# Nanobody variants against an Mce-associated membrane protein

The target is an Mce-associated membrane protein from Amycolatopsis.

Target sequence: MKAMTRIAAFLAAVATASAAWFGYSWWDASNDDGVARATVREEALQVGRQAVAALTTLDYRQAEQGYQNWLNLSGGALHDELARDREGGLGRIGQAKTVTTGRVVDAAVTEVDSGGGTAEVIASVELEVRPEGGEAVTKHNRFRAGLNRTPDGWRVTSLGQVPVTDTGKR

Starting nanobody, numbered sequentially: EVQLVESGGGLVQPGRSLTLSCAASGIASVFTADGWYRQAPGKQRELVAAIDGVRTDYADSVKGRFTISRDNAKNSIYLQMNSLRPEDTALYYCARDDFLFPGHDYWGQGTQVTVSS

The predicted pose of the binder on its target:
């Protein structure tokens, strides 16, 4: 009698612990996927905001540092294009003698692939352009940025302007 | 600083093809939106095609017949015009919107395309 009662209590305890462990593991696995996707989206958004602001910012007095920052933020085709045109680009920046500051007013992640390796960010940017000796002019643009995730972080691989309804048709 | 020079225009027969080229100078194409426009005699100038770092866009009258492209290494913009029609006769311009130098929409001098038998 006593031996069977102790064995039954032990088996019940083991079954209860197994059920709790299995239920917790299943619940934990279900939640991890949602948290992982939200985290990737948040990272892409923050990097996308910072990168678009930096890629639309140009101070001719700090041209080499600014251009290097563009290279560091970029990858793939965008990086290769910037690297190929570095000498020419620095020369043109120095001749233009303009300070442009990009400020991201609003941004959204429009796409994150299922593996979380690529993302697309659209950003509304206010550009303040100040030529040497002149008054600043403010312009509003929207940009679309493609991003790739690397072990060292997200990189911008493409940048383009989103169409404005005023296309010069008056 | 920024210069746009069109070439490749001429007189062609209907149904033939023509390629327009635009040699550009200035900062890297990643910072520009480029386009081809045309103006026929007695008509208003109209957008034909546009290109930037991520997309292309076309006027309805030329979709499927014209293709815009650019070669960033050569800083050049192209318009391939196939199946040309008499109504494509116009002065064709390339244009560049460079957001690093706002207030300056850059235009070429234009190249004439005449489609006639």
């Amino acid at each position: 009698m006593k031996a069977m009662t102790r064995i039954a209590a032990f088996l019940a305890a083991v079954a209860t612990a197994s059920a709790a462990w299995f239920g917790y593991s299943w619940w934990d696995a279900s939640n991890d996927d949602g948290v992982a996707r939200a985290t990737v989206r948040e990272e892409a958004l923050q990097v996308g905001r910072q990168a678009v602001a930096a890629l639309t910012t140009l101070d001719y007095r700090q041209a080499e540092q600014g251009y290097q920052n563009w290279l560091n933020l970029s990858g793939g085709a965008l990086h290769d294009e910037l690297a190929r045109d570095r000498e020419g680009g620095l020369g043109r920046i120095g001749q233009a003698k303009t300070v442009t500051t990009g400020r991201v007013v609003d941004a959204a992640v429009t796409e994150v692939d299922s593996g979380g390796g690529t993302a697309e960010v659209i950003a509304s940017v206010e550009l303040e352009v100040r030529p040497e000796g002149g008054e600043a002019v403010t312009k509003h643009n929207r940009f679309r940025a493609g991003l790739n995730r690397t072990p060292d972080g997200w990189r911008v691989t493409s940048l383009g302007q989103v169409p404005v309804t005023d296309t010069g048709k008056r | 600083e920024v210069q746009l020079v069109e070439s490749g225009g001429g007189l062609v027969q209907p149904g033939r093809s023509l390629t327009l080229s635009c040699a550009a100078s200035g900062i890297a194409s990643v910072f520009t939106a480029d386009g081809w426009y045309r103006q026929a005699p007695g008509k208003q100038r109209e957008l034909v095609a546009a290109i930037d770092g991520v997309r292309t866009d076309y006027a309805d009258s030329v979709k499927g017949r014209f293709t815009i492209s650019r070669d960033n290494a050569k800083n050049s913009i192209y318009l391939q015009m196939n199946s040309l029609r008499p109504e494509d006769t116009a002065l064709y311009y390339c244009a560049r919107d460079d957001f690093l130098f706002p207030g300056h929409d850059y235009w070429g001098q234009g190249t004439q395309v005449t489609v006639s038998s």

All structures and outcomes here are computed, not measured, with each effect reflecting how a structure prediction rates the interface.

## Round 1: I27L

The binder's Ile27, in CDR1, only grazes target Asp85 and Arg92. What does leucine do here?

Prediction: The variant ranks about level with the starting design, which remains the parent. Leu27 finds no lasting contact, suggesting that this side chain contributes little.

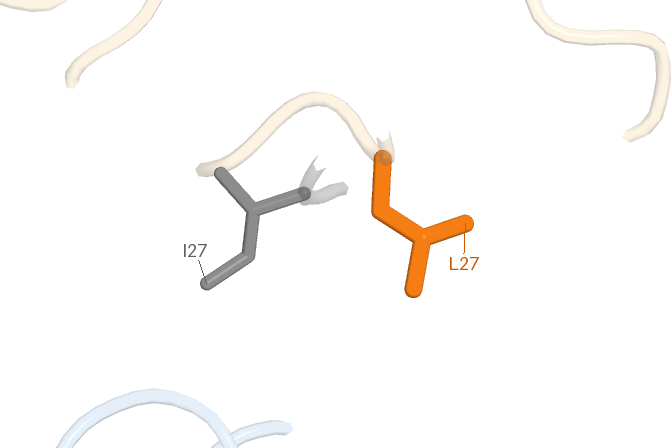
I27L, with the old side chain gray and the new one orange; target residues, blue in other close-ups, are too distant to appear. These views use one predicted model apiece and draw its polar contacts as dashes; some don't hold up in repeat predictions, and the text doesn't count them.

## Round 2: A28N

Next along the binder, Ala28 also brushes target Asp85 and Arg92. Does a polar replacement matter?

Prediction: The ranking hardly moves, and the parent stays. Asn28 hydrogen-bonds to target Asp85, but binder Asn72 loses its bond to target Glu81, perhaps cancelling the gain.

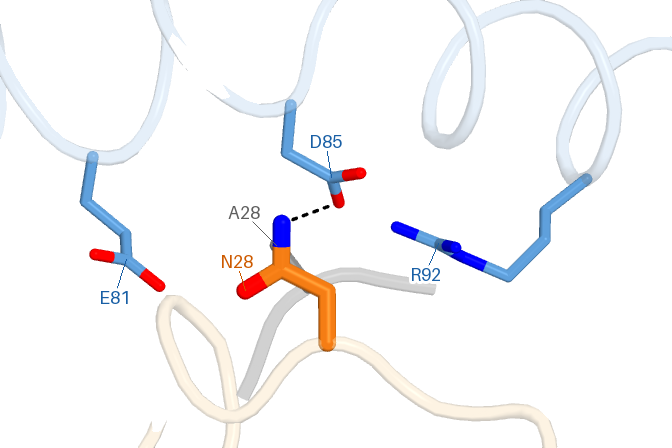
A28N with target Glu81, Asp85 and Arg92.

## Round 3: F31L

Binder Phe31, in CDR1, rests against target Trp70 and Leu82. How does the smaller leucine compare?

Prediction: It ranks worse, so Phe31 stays. The variant cannot be placed reliably, though this hydrophobic patch may need the ring's broad surface.

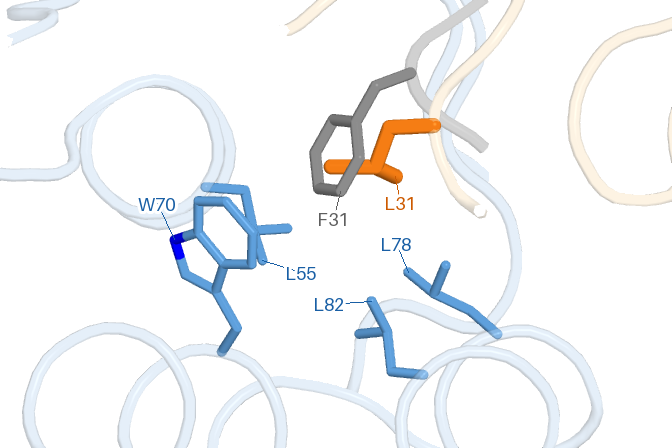
F31L with target Leu55, Trp70, Leu78 and Leu82.

## Round 4: R55F

In CDR2, binder Arg55 touches target Pro163 and lies near the similarly charged Arg144. What follows from phenylalanine?

Prediction: A far stronger binder is expected, and it becomes the parent. Phe55 lies against target Arg144, Ser158, Leu159 and Gly160. The pose shifts: framework Tyr37 and Leu47 reach the target loop from Pro163 to Thr167, while binder Asn72 leaves target Glu81. Relieving charge repulsion and covering the strands with a ring probably both help.

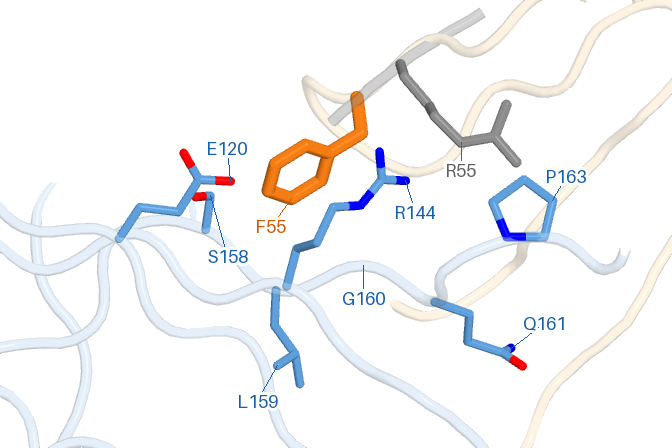
R55F with target Arg144, Ser158, Leu159, Gly160 and Pro163.

## Round 5: G103P

Binder Gly103, in CDR3, has no consistent target partner. What happens with a rigid proline?

Prediction: This replacement ranks worse and is dropped. Pro103 meets target Val129 and Lys139, but binder Phe101 trades target Ala96 for Trp70, and binder Leu47 loses its backbone hydrogen bond to target Thr165. In this parent, the rearrangement may outweigh the added contact.

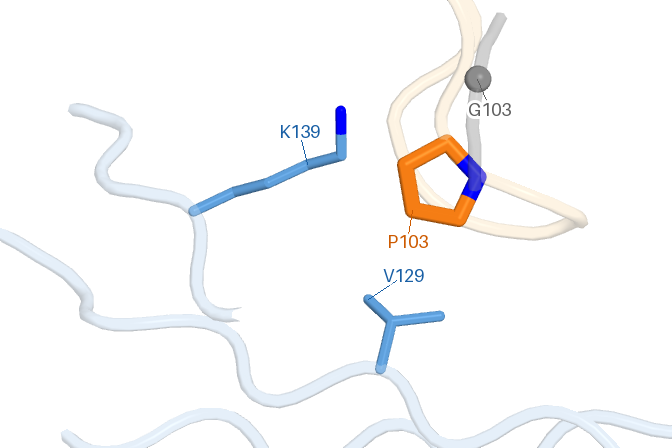
G103P with target Val129 and Lys139.

## Round 6: L100T

The binder's CDR3 residue Leu100 contacts target Trp70 and Thr100, its backbone hydrogen-bonding to the latter. How does threonine fare?

Prediction: The variant ranks far worse, and leucine is retained. No trustworthy pose emerges, but a shorter, more polar side chain plausibly covers the target's tryptophan poorly.

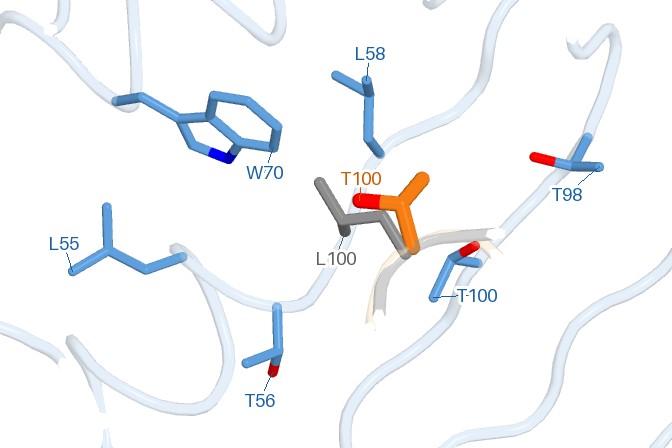
L100T with target Thr56, Leu58, Trp70 and Thr100.

## Round 7: F101Y

Binder Phe101, in CDR3, touches target Ala96 and bonds through its backbone to target Lys139. Does adding a hydroxyl change anything?

Prediction: Similar binding is expected, so the parent stands. Tyr101 keeps the Ala96 contact without the backbone bond, suggesting that the shared ring is what counts.

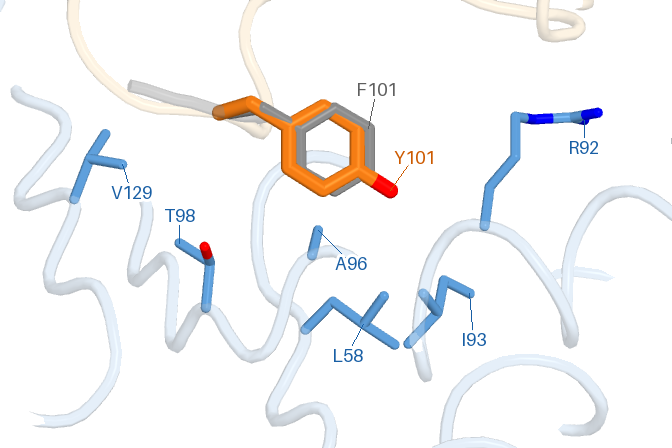
F101Y with target Leu58, Arg92, Ile93 and Ala96.

## Round 8: D52S

Binder Asp52, in CDR2, sits against target Gly160 and hydrogen-bonds to the backbone of Gln161. What does serine do?

Prediction: It ranks better and is carried forward. Ser52 preserves both interactions, and it and binder Ala33 now nestle against target Gln161, although binder Leu47 loses its bond to target Thr165. A small, neutral hydroxyl is probably easier to bury against this strand than a carboxylate.

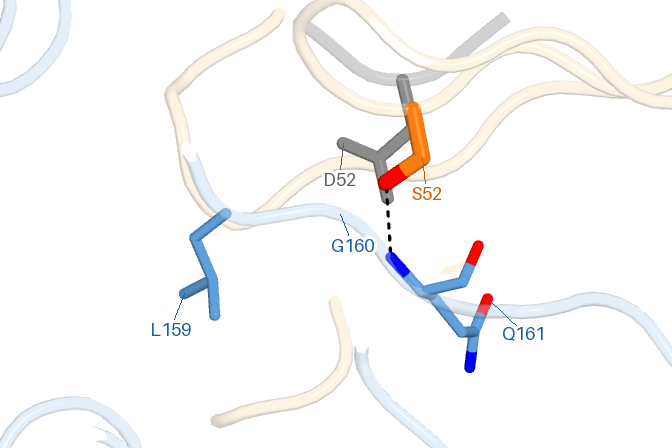
D52S with target Leu159, Gly160 and Gln161.

## Round 9: G103P

With Ser52 in place, binder Gly103 skims target Lys139. How does proline fare in this parent?

Prediction: The two rank about equally, and glycine stays. Pro103 again meets target Val129 and Lys139, while binder Pro102 loses target Val129 and Pro131. Contacts seem to be traded, though they do not explain the difference from round 5.

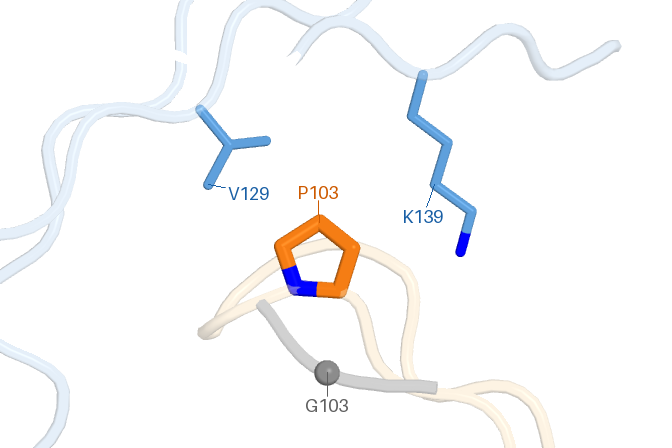
G103P with target Val129 and Lys139.

## Round 10: P102S

Binder Pro102, in CDR3, leans on target Thr98, Val129 and Pro131. What is the effect of serine?

Prediction: The variant is expected to be a stronger binder and takes over as parent. The backbone of Ser102 hydrogen-bonds to target Lys139, and binder Phe31 gains target Leu55. A more flexible loop may settle well enough to repay the lost proline contacts.

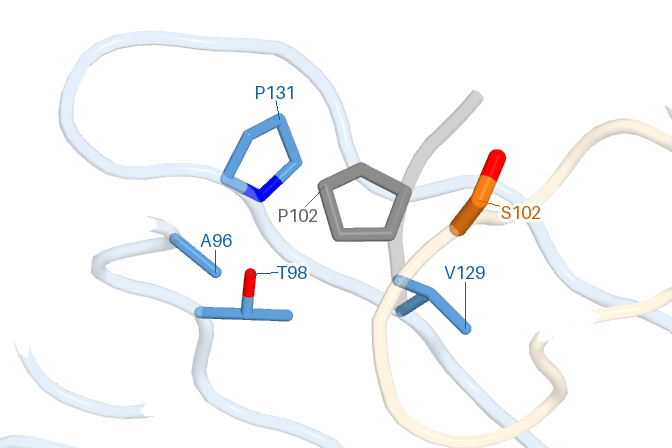
P102S with target Ala96, Thr98, Val129 and Pro131.

## Round 11: F55W

Binder Phe55 covers target Arg144 and Ser158 through Gly160. How does a larger ring compare?

Prediction: Tryptophan ranks about the same and is not adopted. It keeps those partners and adds target Ala145, so phenylalanine may already cover the useful surface.

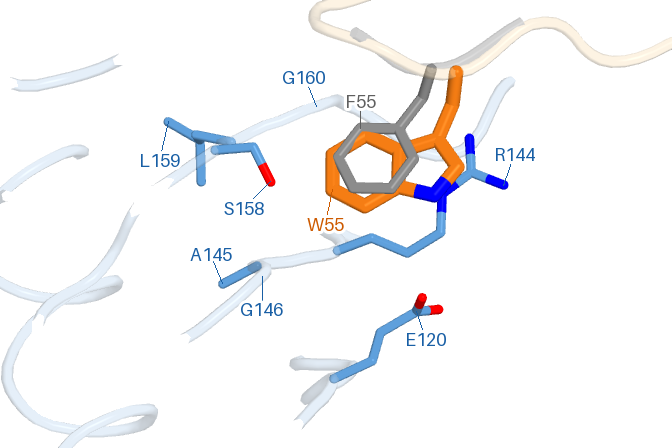
F55W with target Arg144, Ala145, Ser158, Leu159 and Gly160.

## Round 12: V30N

In CDR1, binder Val30 lies against target Leu78 and Glu81. What does asparagine bring?

Prediction: A far weaker binder is expected, so valine remains. The pose shifts, with Asn30 hydrogen-bonding to target Asp85 and, through its backbone, Arg92. Binder Phe31 leaves target Leu55 and Trp70, a loss the polar contacts apparently cannot offset.

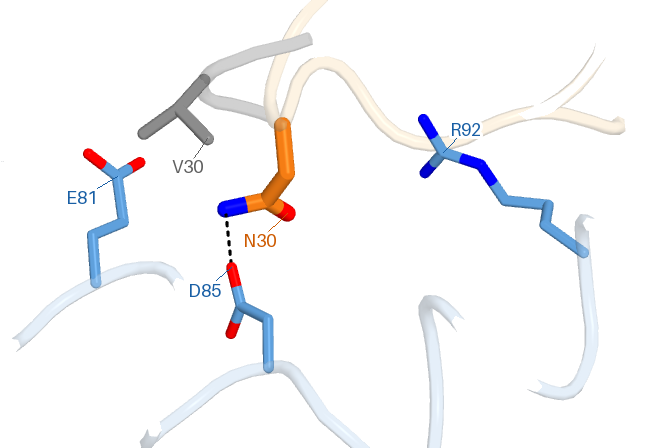
V30N with target Glu81, Asp85 and Arg92.

## Round 13: V30R

Binder Val30 touches both the nonpolar Leu78 and the acidic Glu81 of the target. What about a positively charged arginine?

Prediction: It ranks far worse and is set aside. Arg30 touches Glu81 but approaches the target's positive Arg84, and in the shifted pose binder Phe31 again loses target Leu55 and Trp70. Both replacements suggest that compact, nonpolar valine helps seat its neighbour.

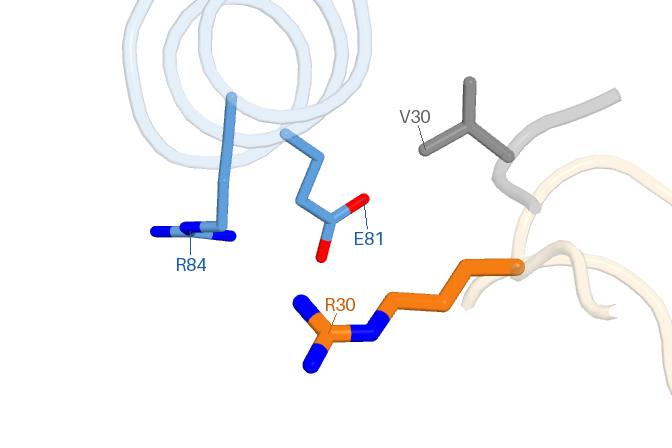
V30R with target Glu81 and Arg84.

## Round 14: G103W

Binder Gly103 now lightly brushes target Val129, Val137 and Lys139. What happens with tryptophan?

Prediction: The design ranks worse, leaving the parent unchanged. Trp103 contacts target Val137, which does not explain the decline.

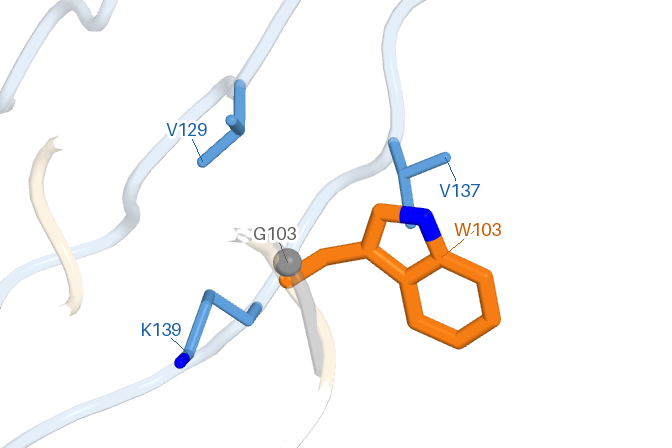
G103W with target Val129, Val137 and Lys139.

## Round 15: L100D

Binder Leu100 now sits among target Thr56, Leu58, Trp70 and Thr100. How does aspartate fare there?

Prediction: Binding is expected to be far weaker, and leucine stays. Asp100 forms a salt bridge with target Arg92, but binder Asp98 loses its own, and leucine's contacts disappear. As with threonine, lost hydrophobic surface is the likely cost.

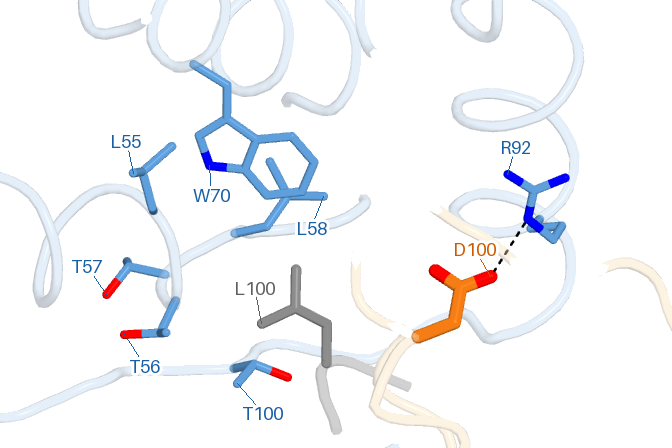
L100D with target Thr56, Leu58, Trp70, Arg92 and Thr100.

## Round 16: F101D

Binder Phe101 now rests against target Leu58, Arg92, Ile93 and Ala96. What does an acidic replacement do?

Prediction: The variant ranks far worse and is discarded. Asp101 holds no stable contact, and binder Asp98 loses its salt bridge to target Arg92. Since tyrosine is tolerated, this site probably favors a large ring despite the nearby positive charge.

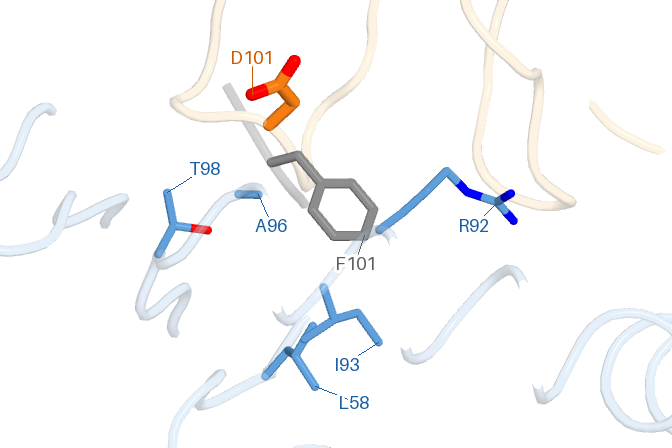
F101D with target Leu58, Arg92, Ile93 and Ala96.

## Round 17: F99W

In CDR3, binder Phe99 contacts target Leu127 and Phe143. How does tryptophan compare?

Prediction: The rank is essentially unchanged, so Phe99 remains. Trp99 keeps both partners, adds target Thr56, Leu159 and Gln161, and hydrogen-bonds to the backbone of target Leu55. Why these additions bring no gain is unclear.

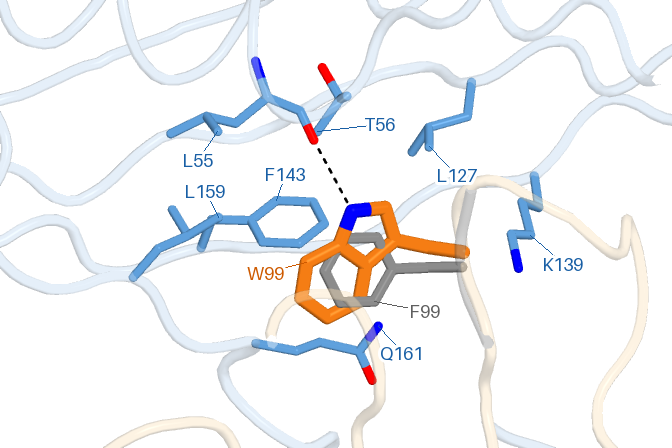
F99W with target Leu55, Thr56, Leu127, Phe143, Leu159 and Gln161.

## Round 18: L100F

Binder Leu100 fits against target Thr56, Leu58, Trp70 and Thr100. What follows from a larger hydrophobic side chain?

Prediction: Phenylalanine ranks worse and is not kept. It retains these contacts and adds target Thr57, but binder Phe31 loses target Leu55 and Leu82, and binder Asp98 loses its salt bridge. Despite new polar contacts elsewhere, the extra bulk may unsettle neighbouring residues.

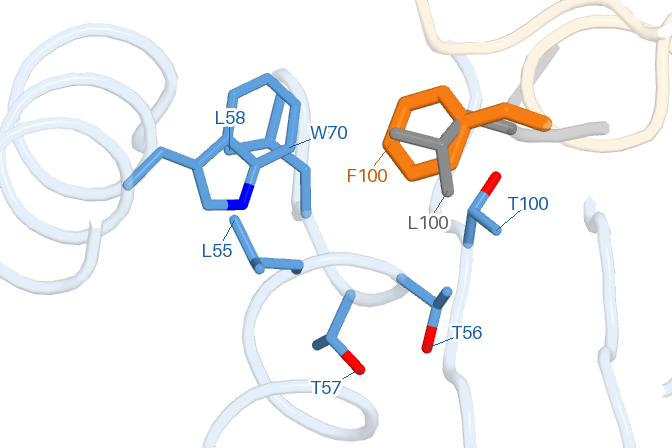
L100F with target Thr56, Thr57, Leu58, Trp70 and Thr100.

## The final design and what the target favors

The best design carries R55F, D52S and P102S. It ranks far better than the start, and its interface is predicted with confidence.

Final sequence: EVQLVESGGGLVQPGRSLTLSCAASGIASVFTADGWYRQAPGKQRELVAAISGVFTDYADSVKGRFTISRDNAKNSIYLQMNSLRPEDTALYYCARDDFLFSGHDYWGQGTQVTVSS

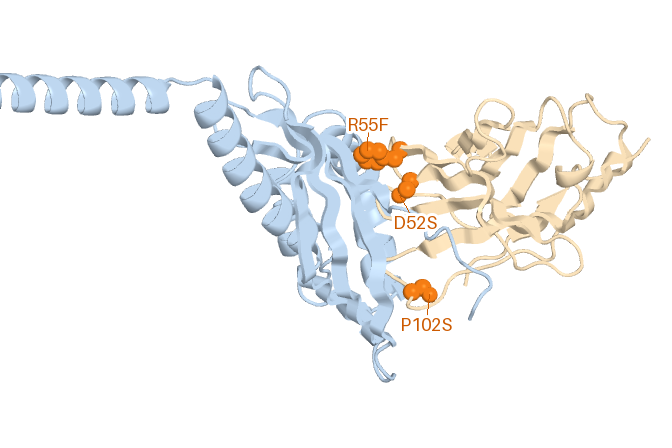
The final complex, with the target pale blue, the binder pale orange and the side chains changed by R55F, D52S and P102S as orange spheres.

The predictions favor hydrophobic coverage of the target's helices around Trp70, Leu78 and Ile93. On the binder, that means a compact valine at 30, phenylalanine at 31, leucine at 100 and an aromatic ring at 101.

Along the target's strands, they favor aromatics at binder positions 55 and 99, a small neutral hydrogen-bonding residue at 52, and serine over proline at 102, with nothing tried improving on Gly103. Binder Asp57, Asp97 and Asp98 form modelled salt bridges with target Arg144, Lys139 and Arg92 respectively, though no round tests them directly.

The predictions disfavor positive charge beside target Arg144, polar or charged replacements at binder positions 30 and 100, aspartate at 101, and bulky rings at 100 or 103. A new hydrogen bond or salt bridge appears to be a poor trade when it displaces the hydrophobic contacts around target Trp70.